# Shaping a Nanobody Surface for a Greasy Pocket with Charged Edges

The target is a C40 family peptidase from Pseudomonadota, and the sequence shown may be only one domain of it. C40 enzymes are cysteine peptidases.

Target sequence: MPQAIPDWAADFVGLPFRVGGRDRSGLDCWGLLVVVLQERFGLDVPVFDGIDFAGDRDRGSIAQFMAEHMDNWIEVPVGQEQPGDGILLRMMGHPVHVGVVVARGWMLHIEQGIDACLERYDGPQWRRRVIGFYRYYVG

The binder is a nanobody, a single antibody domain that reaches its target mainly through three loops, CDR1, CDR2 and CDR3.

Starting nanobody sequence: EVQLVESGGGLVQTGGSLRLSCTASGSISRFLLMGWYRQVPGTQYELVAGILSSGRIFYEDSVKGRFTISRDNAKNTLYLQMNSLKPEDTGMYYCAGITFPIFAASWGQGTQVTVSS

Predicted starting complex, target first:
């Protein structure tokens, strides 16, 4: 059965996009995930200030930071995702795109040209672009 | 940093096959996704095949049934077997490893695949 969208998810709808953004005055897709997990789930996800994840292929320095933190994310089987999980999506011109699960079938995400919004990841627009789900664990 | 080197591209006729390889300088088992991206001339690149950390495999619809992705963790190598090639498969093929936090990709330099009619 579809889950109702939780009231807290609406608090993030309409937040503006900014390349490299990490707070409510402007977010990129990583920033939105971080802010949601910090504010709603109390998870101290690495922020990576000053690093532009959106659309860029960056060498060396980002890969090093990721290697030091990638053990904290574990793949969640499709159908076992829960609010607070990251959702990885195929997007043209990006290595990947990310959103955050807020309810079964629903994600919050943001991309250049749109404010943060709720979309169904199991509908025709996105379902064939879902790569997988990942959960952050404090190590 | 893990460095990735692609090989196996080339010129092939329609209906032919190629096997791409991507050799990593370190362990590839730590990536949340390792995948092959394709950039068709005049377009943006996109993921065409990937292996997630669980071993689960993703294929973009246009290559499903024709391409097979696999990996050899002992050799730190990712493969893409491409069968029944079509001219629209022509492009630069990149190997990349993706970690969280998202978008830190280790990228190879790419290998050209050209499919003639």
């Amino acid at each position: 059965m579809p889950q109702a969208i939780p009231d807290w998810a609406a608090d993030f709808v309409g937040l503006p996009f900014r390349v490299g953004g990490r707070d409510r005055s402007g977010l990129d897709c990583w920033g939105l995930l971080v802010v949601v997990l910090q504010e709603r789930f109390g998870l101290d996800v690495p922020v990576f200030d000053g690093i532009d994840f959106a659309g860029d292929r960056d060498r060396g320095s980002i890969a090093q930071f990721m290697a030091e933190h990638m053990d904290n994310w574990i793949e969640v089987p499709v159908g076992q995702e829960q609010p607070g999980d990251g959702i990885l999506l195929r997007m043209m011109g990006h290595p990947v795109h990310v959103g955050v699960v807020v309810a079964r079938g629903w994600m919050l995400h943001i991309e250049q040209g749109i404010d943060a919004c709720l979309e169904r990841y199991d509908g025709p627009q996105w379902r064939r672009r879902v790569i997988g789900f990942y959960r952050y664990y404090v190590g | 940093e893990v460095q990735l080197v692609e090989s196996g591209g080339g010129l092939v006729q329609t209906g032919g096959s190629l096997r791409l390889s991507c050799t990593a300088s370190g362990s590839i088992s730590r990536f949340l996704l390792m995948g092959w991206y394709r950039q068709v001339p005049g377009t943006q690149y996109e993921l065409v095949a990937g292996i997630l950390s669980s071993g689960r495999i993703f294929y973009e619809d246009s290559v499903k049934g024709r391409f097979t992705i696999s990996r050899d963790n002992a050799k730190n190598t990712l493969y893409l077997q491409m069968n029944s090639l079509k001219p629209e498969d022509t492009g630069m093929y990149y190997c990349a490893g993706i970690t969280f936090p998202i978008f830190a990709a280790s990228w190879g330099q790419g290998t050209q695949v050209t499919v003639s009619s």

Both chains are numbered sequentially from the first residue shown.

The site poses a mixed chemical problem. Its middle is greasy and aromatic, with target residues W30, F48, M66, M70, W73, L88, I131 and Y134. Charge sits around it: E75 and D71 are acidic, while R59, R90 and R128 are basic. A binder has to fill the greasy part and also answer the charges.

In the starting model, F100 of CDR3 packs against target W30, W73 and L88. R56 of CDR2 forms a salt bridge with target E75, and framework Y45 runs along target G93, H94 and P95.

Every structure and every verdict below is a computer prediction, and no experiment stands behind any of them. Each mutant carries two mutations, so its result belongs to the pair.

## 1. L33V and A104S

L33V shortens a CDR1 side chain that packs on target I131. A104S puts a hydroxyl on a small CDR3 residue resting against target I62 and M66.

Predicted binding is reduced, so the working design stays as it was. V33 only grazes target L88, I131 and Y134, and S104 only grazes M66, although I98 gains contact with P95. A likely reason is that both mutations weaken greasy packing; the pair cannot say which matters more.

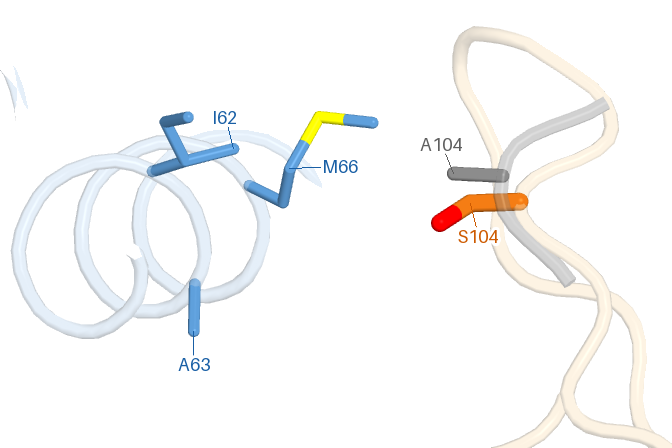
Close-up of A104S near target I62, A63 and M66, with the old side chain in gray, the new one in orange and target residues in blue. Throughout, dashed lines are the polar contacts of just the one model drawn; the text counts only contacts that most of the models share.

## 2. I98L and A104Y

I98, in CDR3, packs on target V96. I98L keeps its size and greasiness but changes its shape. A104Y replaces the small residue beside target I62 and M66 with a large aromatic one.

Predicted binding is unchanged, and the mutant is not carried forward. L98 still packs on V96, which fits the close similarity of leucine and isoleucine. Y104 merely grazes target R59, and F100 loses its contact with L88. Whether one mutation offsets the other is unknown.

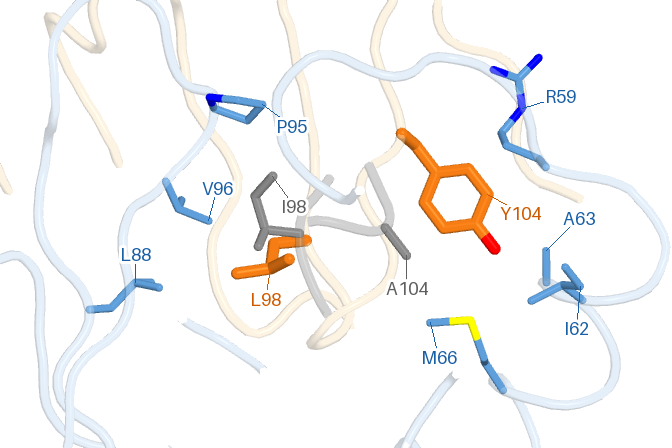
Close-up of I98L and A104Y, with target R59, I62, M66, P95 and V96 among the residues drawn.

## 3. R30G and S54N

R30, in CDR1, lightly touches target A67 and M70; R30G removes its side chain. S54, in CDR2, packs on target E75 and hydrogen-bonds to it through both backbone and side chain. S54N substitutes a larger polar group.

The pair is predicted to be deleterious, and the working design is kept. N54 retains a side-chain hydrogen bond to E75 but not the backbone one. G30 barely reaches A67, and F100 loses L88. Glycine has no side chain to offer the target here, which may contribute.

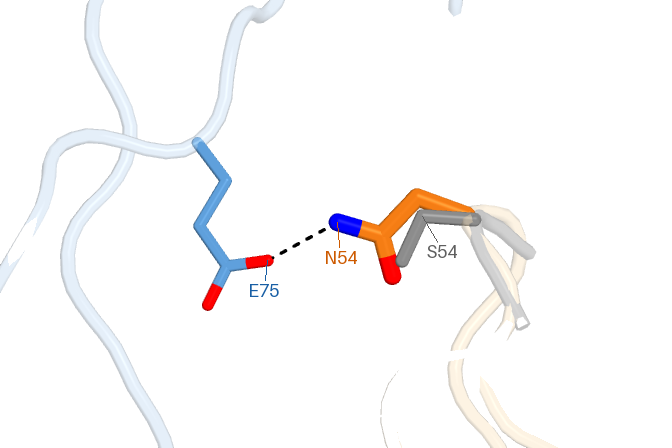
Close-up of S54N at target E75, with the old binder laid onto the new pose.

## 4. T99D and I102T

Both positions are in CDR3. T99 packs on target M66, and T99D gives it a negative charge. I102 packs on target W30, V96 and V98, and I102T makes it more polar.

The predicted effect is negative, so neither mutation is kept. D99 has no steady contact with the target. T102 turns to F48, F53 and M66, F103 gains W30, I98 gains P95, and F100 loses L88. A charged side chain is probably a poor match for greasy M66, though I102T may share the cost.

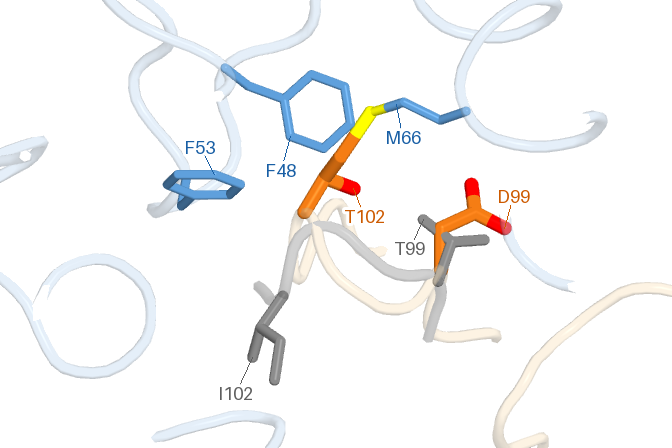
Close-up of T99D and I102T near target F48, F53 and M66, with the old binder laid onto the new pose.

## 5. F100R and I102T

F100 packs on target W30, W73 and L88. F100R exchanges its aromatic ring for a long, positively charged chain. I102T returns, again replacing a residue that packs on W30, V96 and V98.

This mutant is predicted to be strongly harmful, and the working design stands. The model no longer settles on a trustworthy placement, so there are no new contacts to interpret. Putting a charge where an aromatic ring sat among greasy residues is a plausible cause, but the pair does not isolate it.

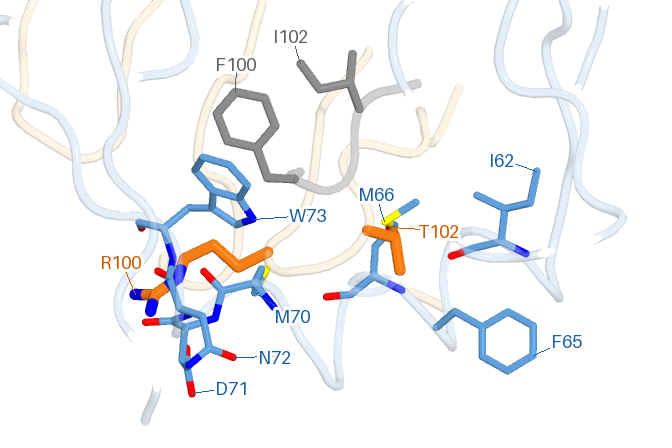
Close-up of F100R and I102T near target M66, M70, D71 and W73, with the mutant laid onto the earlier design's pose.

## 6. L32V and F103M

L32, in CDR1, packs on target Y134 and hydrogen-bonds to it through its backbone. L32V trims the side chain. F103, in CDR3, packs on target C29, F53 and V96, and F103M swaps the ring for a flexible greasy chain.

The pair is predicted to be neutral and is not adopted. V32 keeps both links to Y134, as a backbone bond and a greasy side chain might allow. M103 finds no steady contact, and I98 loses V96. The contacts do not explain why those losses cost nothing.

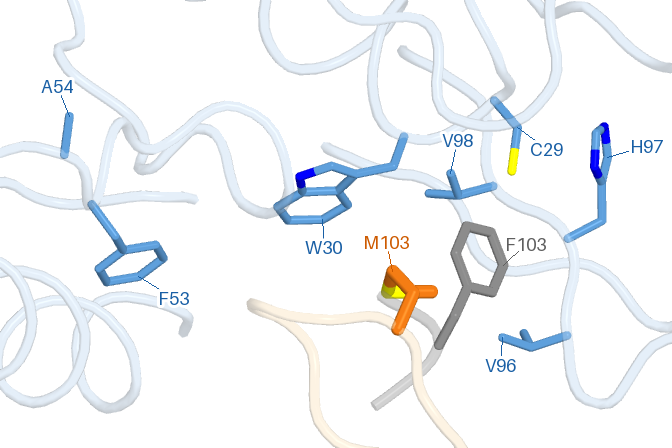
Close-up of F103M near target C29, W30, F53, V96 and V98.

## 7. L52R and S54H

L52, in CDR2, packs on target E75, I131 and Y134; L52R makes it longer and positively charged. S54 bonds to and packs on E75, and S54H replaces it with a bulkier ring.

Predicted binding is greatly reduced, and the mutant is dropped. No reliable placement emerges, so the contacts cannot explain the result. One possibility is that the two larger side chains do not fit in this part of the interface.

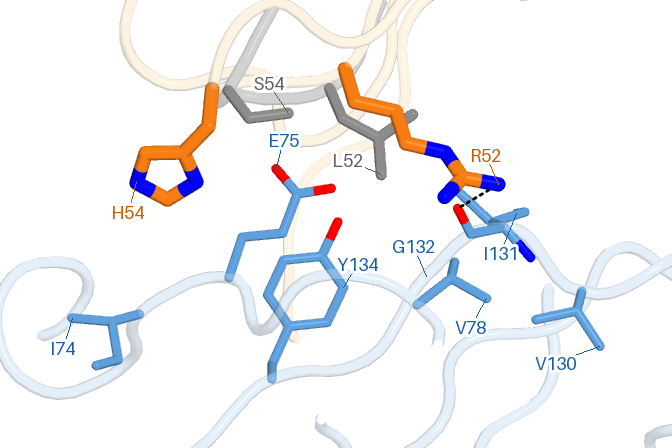
Close-up of L52R and S54H near target E75, I131 and Y134.

## 8. L32F and T99L

L32F puts an aromatic ring where leucine packs on target Y134. T99L replaces a small, partly polar residue touching target M66 with a larger greasy one.

Predicted binding is improved, and this mutant becomes the working design. F32 packs on M70, L88 and Y134, while L99 reaches A63 as well as M66. Elsewhere, E1 forms a salt bridge with target R59 and D61 packs on R128, but E46 loses packing on R90 and L47 loses I131. More greasy surface facing greasy residues is the likely benefit, shared between the two mutations.

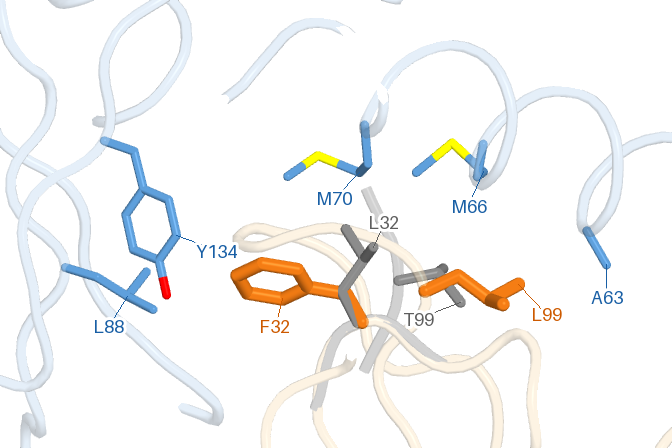
Close-up of L32F and T99L near target A63, M66, M70, L88 and Y134, with the old binder laid onto the new pose.

## 9. R30L and S53R

In the working design, R30 only grazes target Q64. R30L trades its charge for a greasy side chain. S53, in CDR2, has no steady contact, and S53R gives it a long, charged reach.

The predicted effect is positive, and both mutations are carried forward. L30 packs on A63, Q64 and A67, and the R53 side chain hydrogen-bonds to the backbone of A67. In exchange, S54 loses its hydrogen bond to E75, D61 its packing on R128, and I102 its contact with W30. Leucine plausibly suits the alanines better than arginine does, but R53 may help too.

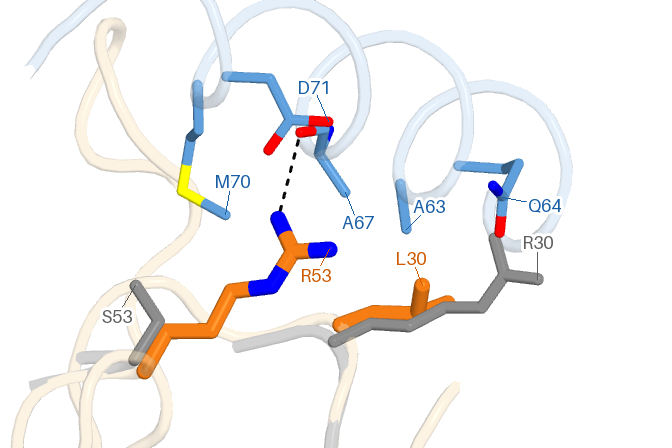
Close-up of R30L and S53R near target A63, Q64, A67, M70 and D71.

## 10. L30V and F32S

L30 packs on target A63, Q64 and A67, and L30V shortens it. F32 packs on M70, L88 and Y134, and F32S replaces the ring with a small polar group.

The pair is predicted to be harmful, so L30 and F32 remain. V30 has no steady contact, S32 only grazes Y134, and the whole pose shifts. R53 loses its bond to A67 and F100 loses W30, although L52 and S54 regain contact with E75. Both mutations remove greasy surface, a probable reason for the loss.

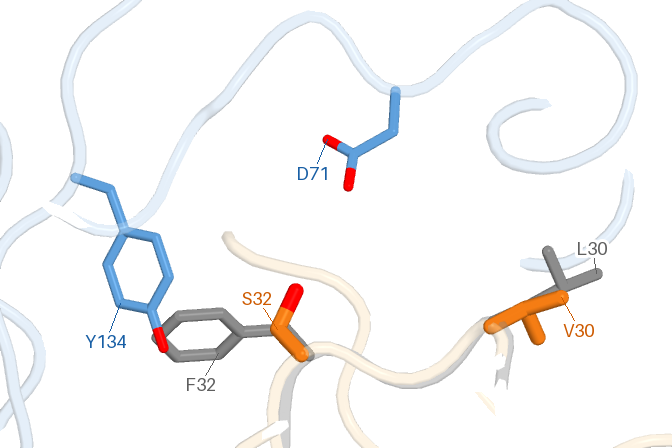
Close-up of L30V and F32S near target D71 and Y134, with the old binder laid onto the new pose.

## 11. R56D and F100Y

R56 packs on target E75, forms a salt bridge with it, and hydrogen-bonds to the backbone of I131. R56D reverses its charge. F100 now packs on W30, M70 and W73, and F100Y adds a hydroxyl to its ring.

Predicted binding falls sharply, and the working design is unchanged. Y100 hydrogen-bonds to W73 and packs on W30, F48, M66, H69 and M70. D56, however, sits close to E75, where like charges should repel. That is a reasonable suspect, although F100Y is not cleared.

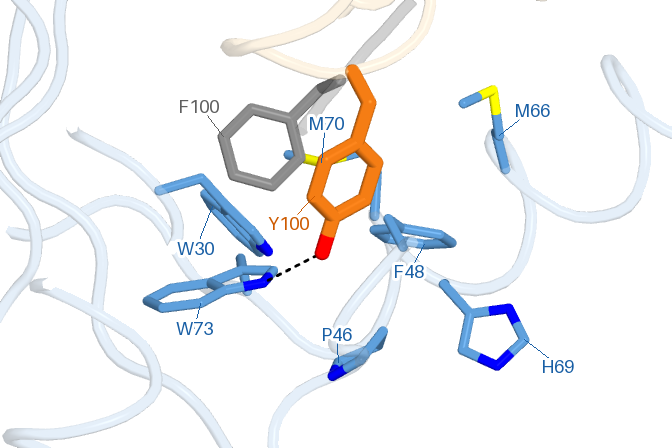
Close-up of F100Y near target W30, F48, M66, M70 and W73.

## 12. L52I and F100W

L52 now only grazes target E75 and Y134, and L52I changes its shape more than its chemistry. F100W enlarges the ring that packs on W30, M70 and W73.

The mutant is predicted to be harmless but no better, so it is not carried forward. I52 grazes I131 and Y134. W100 packs on M70, W73, L88 and Y134, but gives up W30. D61 regains R128, and I102 loses F48. Both replacements remain greasy, which may be why little changes.

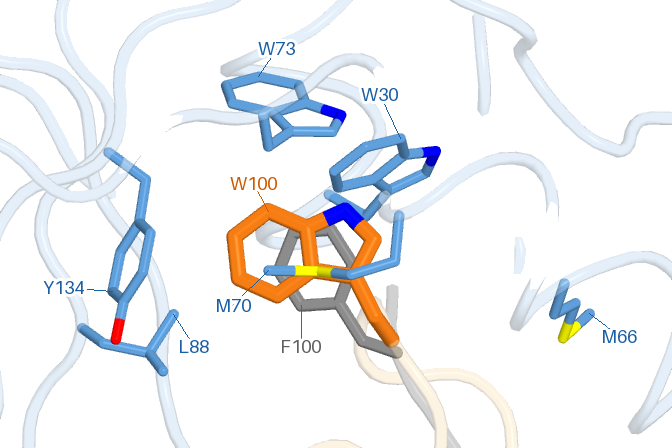
Close-up of F100W near target W30, M70, W73, L88 and Y134.

## 13. R53S and R56K

R53S restores the small residue in place of the arginine that hydrogen-bonds to the backbone of target A67. R56K keeps a positive charge opposite target E75.

Predicted binding is reduced, and both arginines stay. K56 reproduces the listed contacts of R56, including the salt bridge and the bond to the I131 backbone. S53 only grazes M70, and L30 loses Q64. The shorter serine's lost reach is the more visible cost, but R56K cannot be excluded.

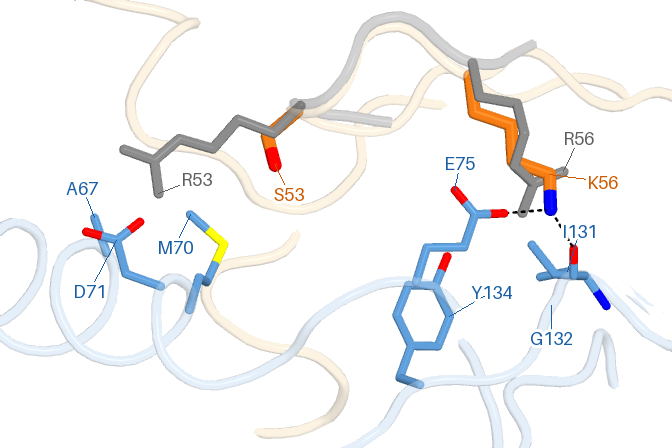
Close-up of R53S and R56K near target A67, M70, D71, E75 and I131.

## 14. L52D and F100Y

L52D places a negative charge where leucine grazes target E75 and Y134. F100Y appears again, adding a hydroxyl to the ring that packs on W30, M70 and W73.

The pair is predicted to be deleterious, leaving the working design in place. D52 hydrogen-bonds to Y134 but lies near E75, so repulsion between like charges may hurt. Y100 packs broadly and hydrogen-bonds to W73. E46, L47 and F58 gain contacts with R90, I131 and V130, while R53 and R56 lose their bonds to the backbones of A67 and I131.

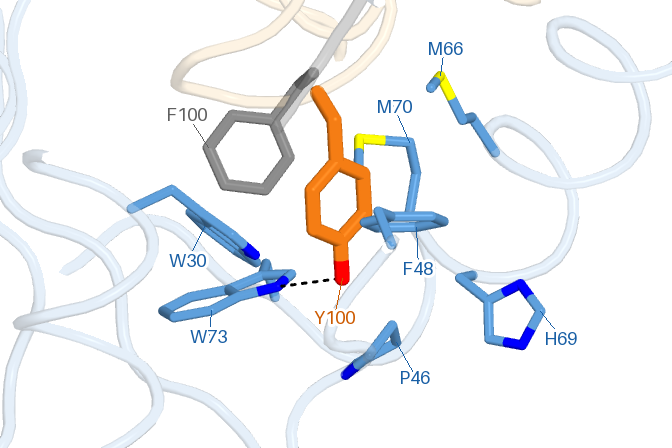
Close-up of F100Y near target W30, F48, M66, H69 and W73.

## 15. R56K and F103W

R56K again exchanges one positive charge for another at target E75. F103 now packs on V96 and V98, and F103W gives it a larger aromatic ring.

The predicted effect is negative, and neither mutation is kept. K56 once more holds the same contacts as R56. W103 moves to F48 and M66, while I102 loses F48 and A105 loses P95. The larger ring may disturb its neighbors, but the contacts do not settle the matter.

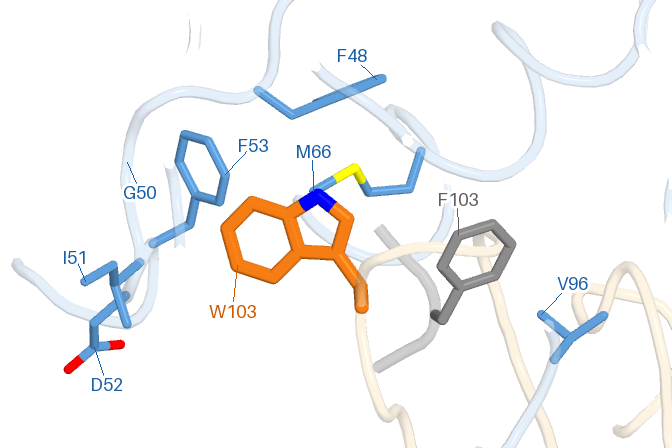
Close-up of F103W near target F48, F53, M66 and V96.

## 16. F32I and I102Y

F32I removes the ring that packs on target M70, L88 and Y134 but keeps the position greasy. I102, now against F48 and M66, becomes a larger, partly polar aromatic residue through I102Y.

Predicted binding is reduced, so the mutant is set aside. I32 holds only M70, and Y102 turns to D28 and C29. S54, D61 and P101 gain contacts with E75, R128 and V98, evidently without compensating. The smaller surface of isoleucine is one likely cost; the share due to I102Y is unknown.

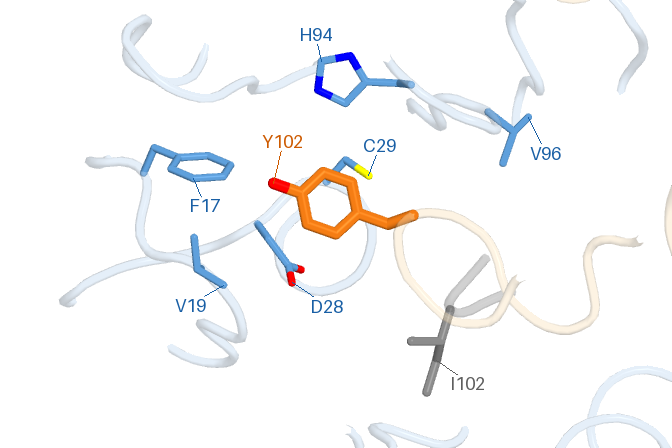
Close-up of I102Y near target D28, C29, H94 and V96, with the old binder laid onto the new pose.

## 17. S54L and R56M

S54 grazes target E75, and S54L makes it larger and greasy. R56M removes the charge that forms the salt bridge with E75 while keeping a long side chain.

This combination is predicted to be harmful, and the working design is retained. L54 and M56 both pack on E75 and hydrogen-bond to it through their backbones. E46, L47 and L52 also gain contacts, but F32 loses Y134 and I102 loses F48. Uncharged methionine cannot pair with the acid, a plausible reason despite the added packing.

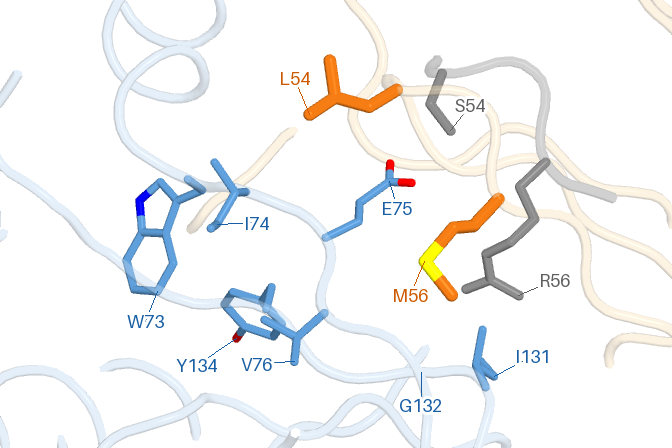
Close-up of S54L and R56M near target W73, E75, I131 and Y134.

## 18. I57T and I102P

I57, in CDR2, has no steady contact, and I57T makes it more polar. I102 packs on target F48 and M66, and I102P replaces it with compact, rigid proline.

The pair is predicted to be beneficial and is carried forward. T57 still touches nothing steadily, whereas P102 packs on C29, W30, V96 and V98. P101 gains M70 and L88, and A104 takes up contact with P95 as A105 loses it. The new contacts make I102P the likelier contributor, though I57T is not ruled out.

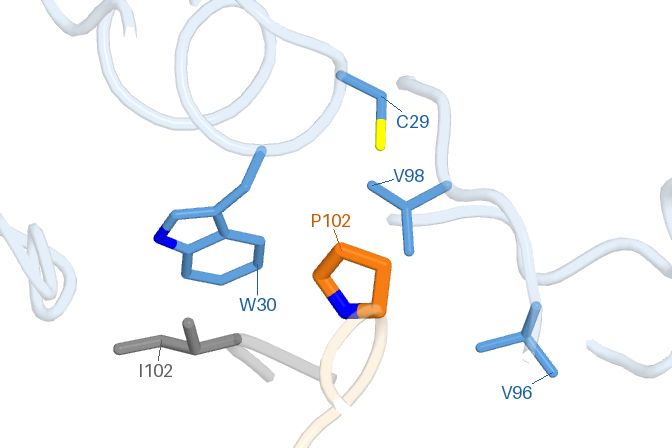
Close-up of I102P near target C29, W30, V96 and V98, with the old binder laid onto the new pose.

## The final design

The last mutant is the overall best, with predicted binding far better than the start. It carries R30L, L32F, S53R, I57T, T99L and I102P.

Final nanobody sequence: EVQLVESGGGLVQTGGSLRLSCTASGSISLFFLMGWYRQVPGTQYELVAGILRSGRTFYEDSVKGRFTISRDNAKNTLYLQMNSLKPEDTGMYYCAGILFPPFAASWGQGTQVTVSS

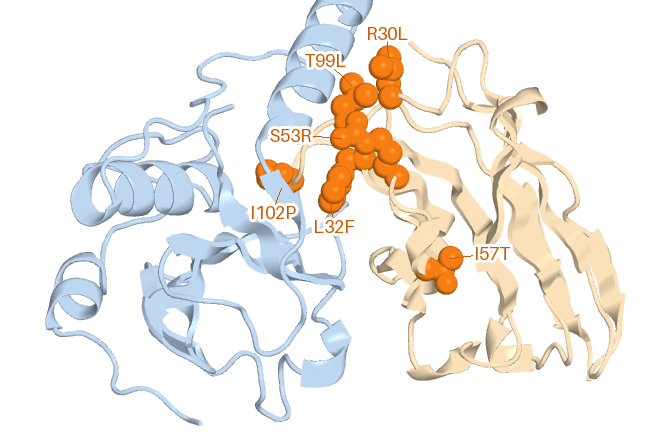
The whole final complex, with the target in pale blue, the binder in pale orange and the side chains that differ from the start as orange spheres.

## What this target wants from a binder

The predictions favor a greasy, aromatic center. At position 100, phenylalanine is the safe choice: tryptophan is neutral in its pair, tyrosine appears only in losing pairs that also add an acid near E75, and arginine belongs to a pair that fails badly. Position 32 favors phenylalanine, while serine and isoleucine lose in company with other mutations. Leucine is favored at 30 and 99, again from paired evidence.

Position 102 favors proline. Threonine and tyrosine appear there only in losing pairs. Position 103 is less clear, since methionine is tolerated early on and tryptophan sits in a losing pair.

Near target E75, the predictions favor arginine at 56. Aspartate, methionine and even lysine all occur in losing pairs, and lysine's contacts do not show why. Position 52 is best left greasy, because arginine and aspartate both accompany losses while isoleucine is neutral. Serine remains the choice at 54, where no tested replacement helps. Arginine at 53 is also favored, and in the final model it forms a salt bridge with target D71.

The framework adds contacts that these mutants never test directly: Y37 and Y45 along target G93 to P95, L47 at R90, and D61 with R128. Preserving them is prudent.

Above all, the predictions advise against adding negative charge beside E75, putting charge into the greasy center, or trimming side chains that fill it.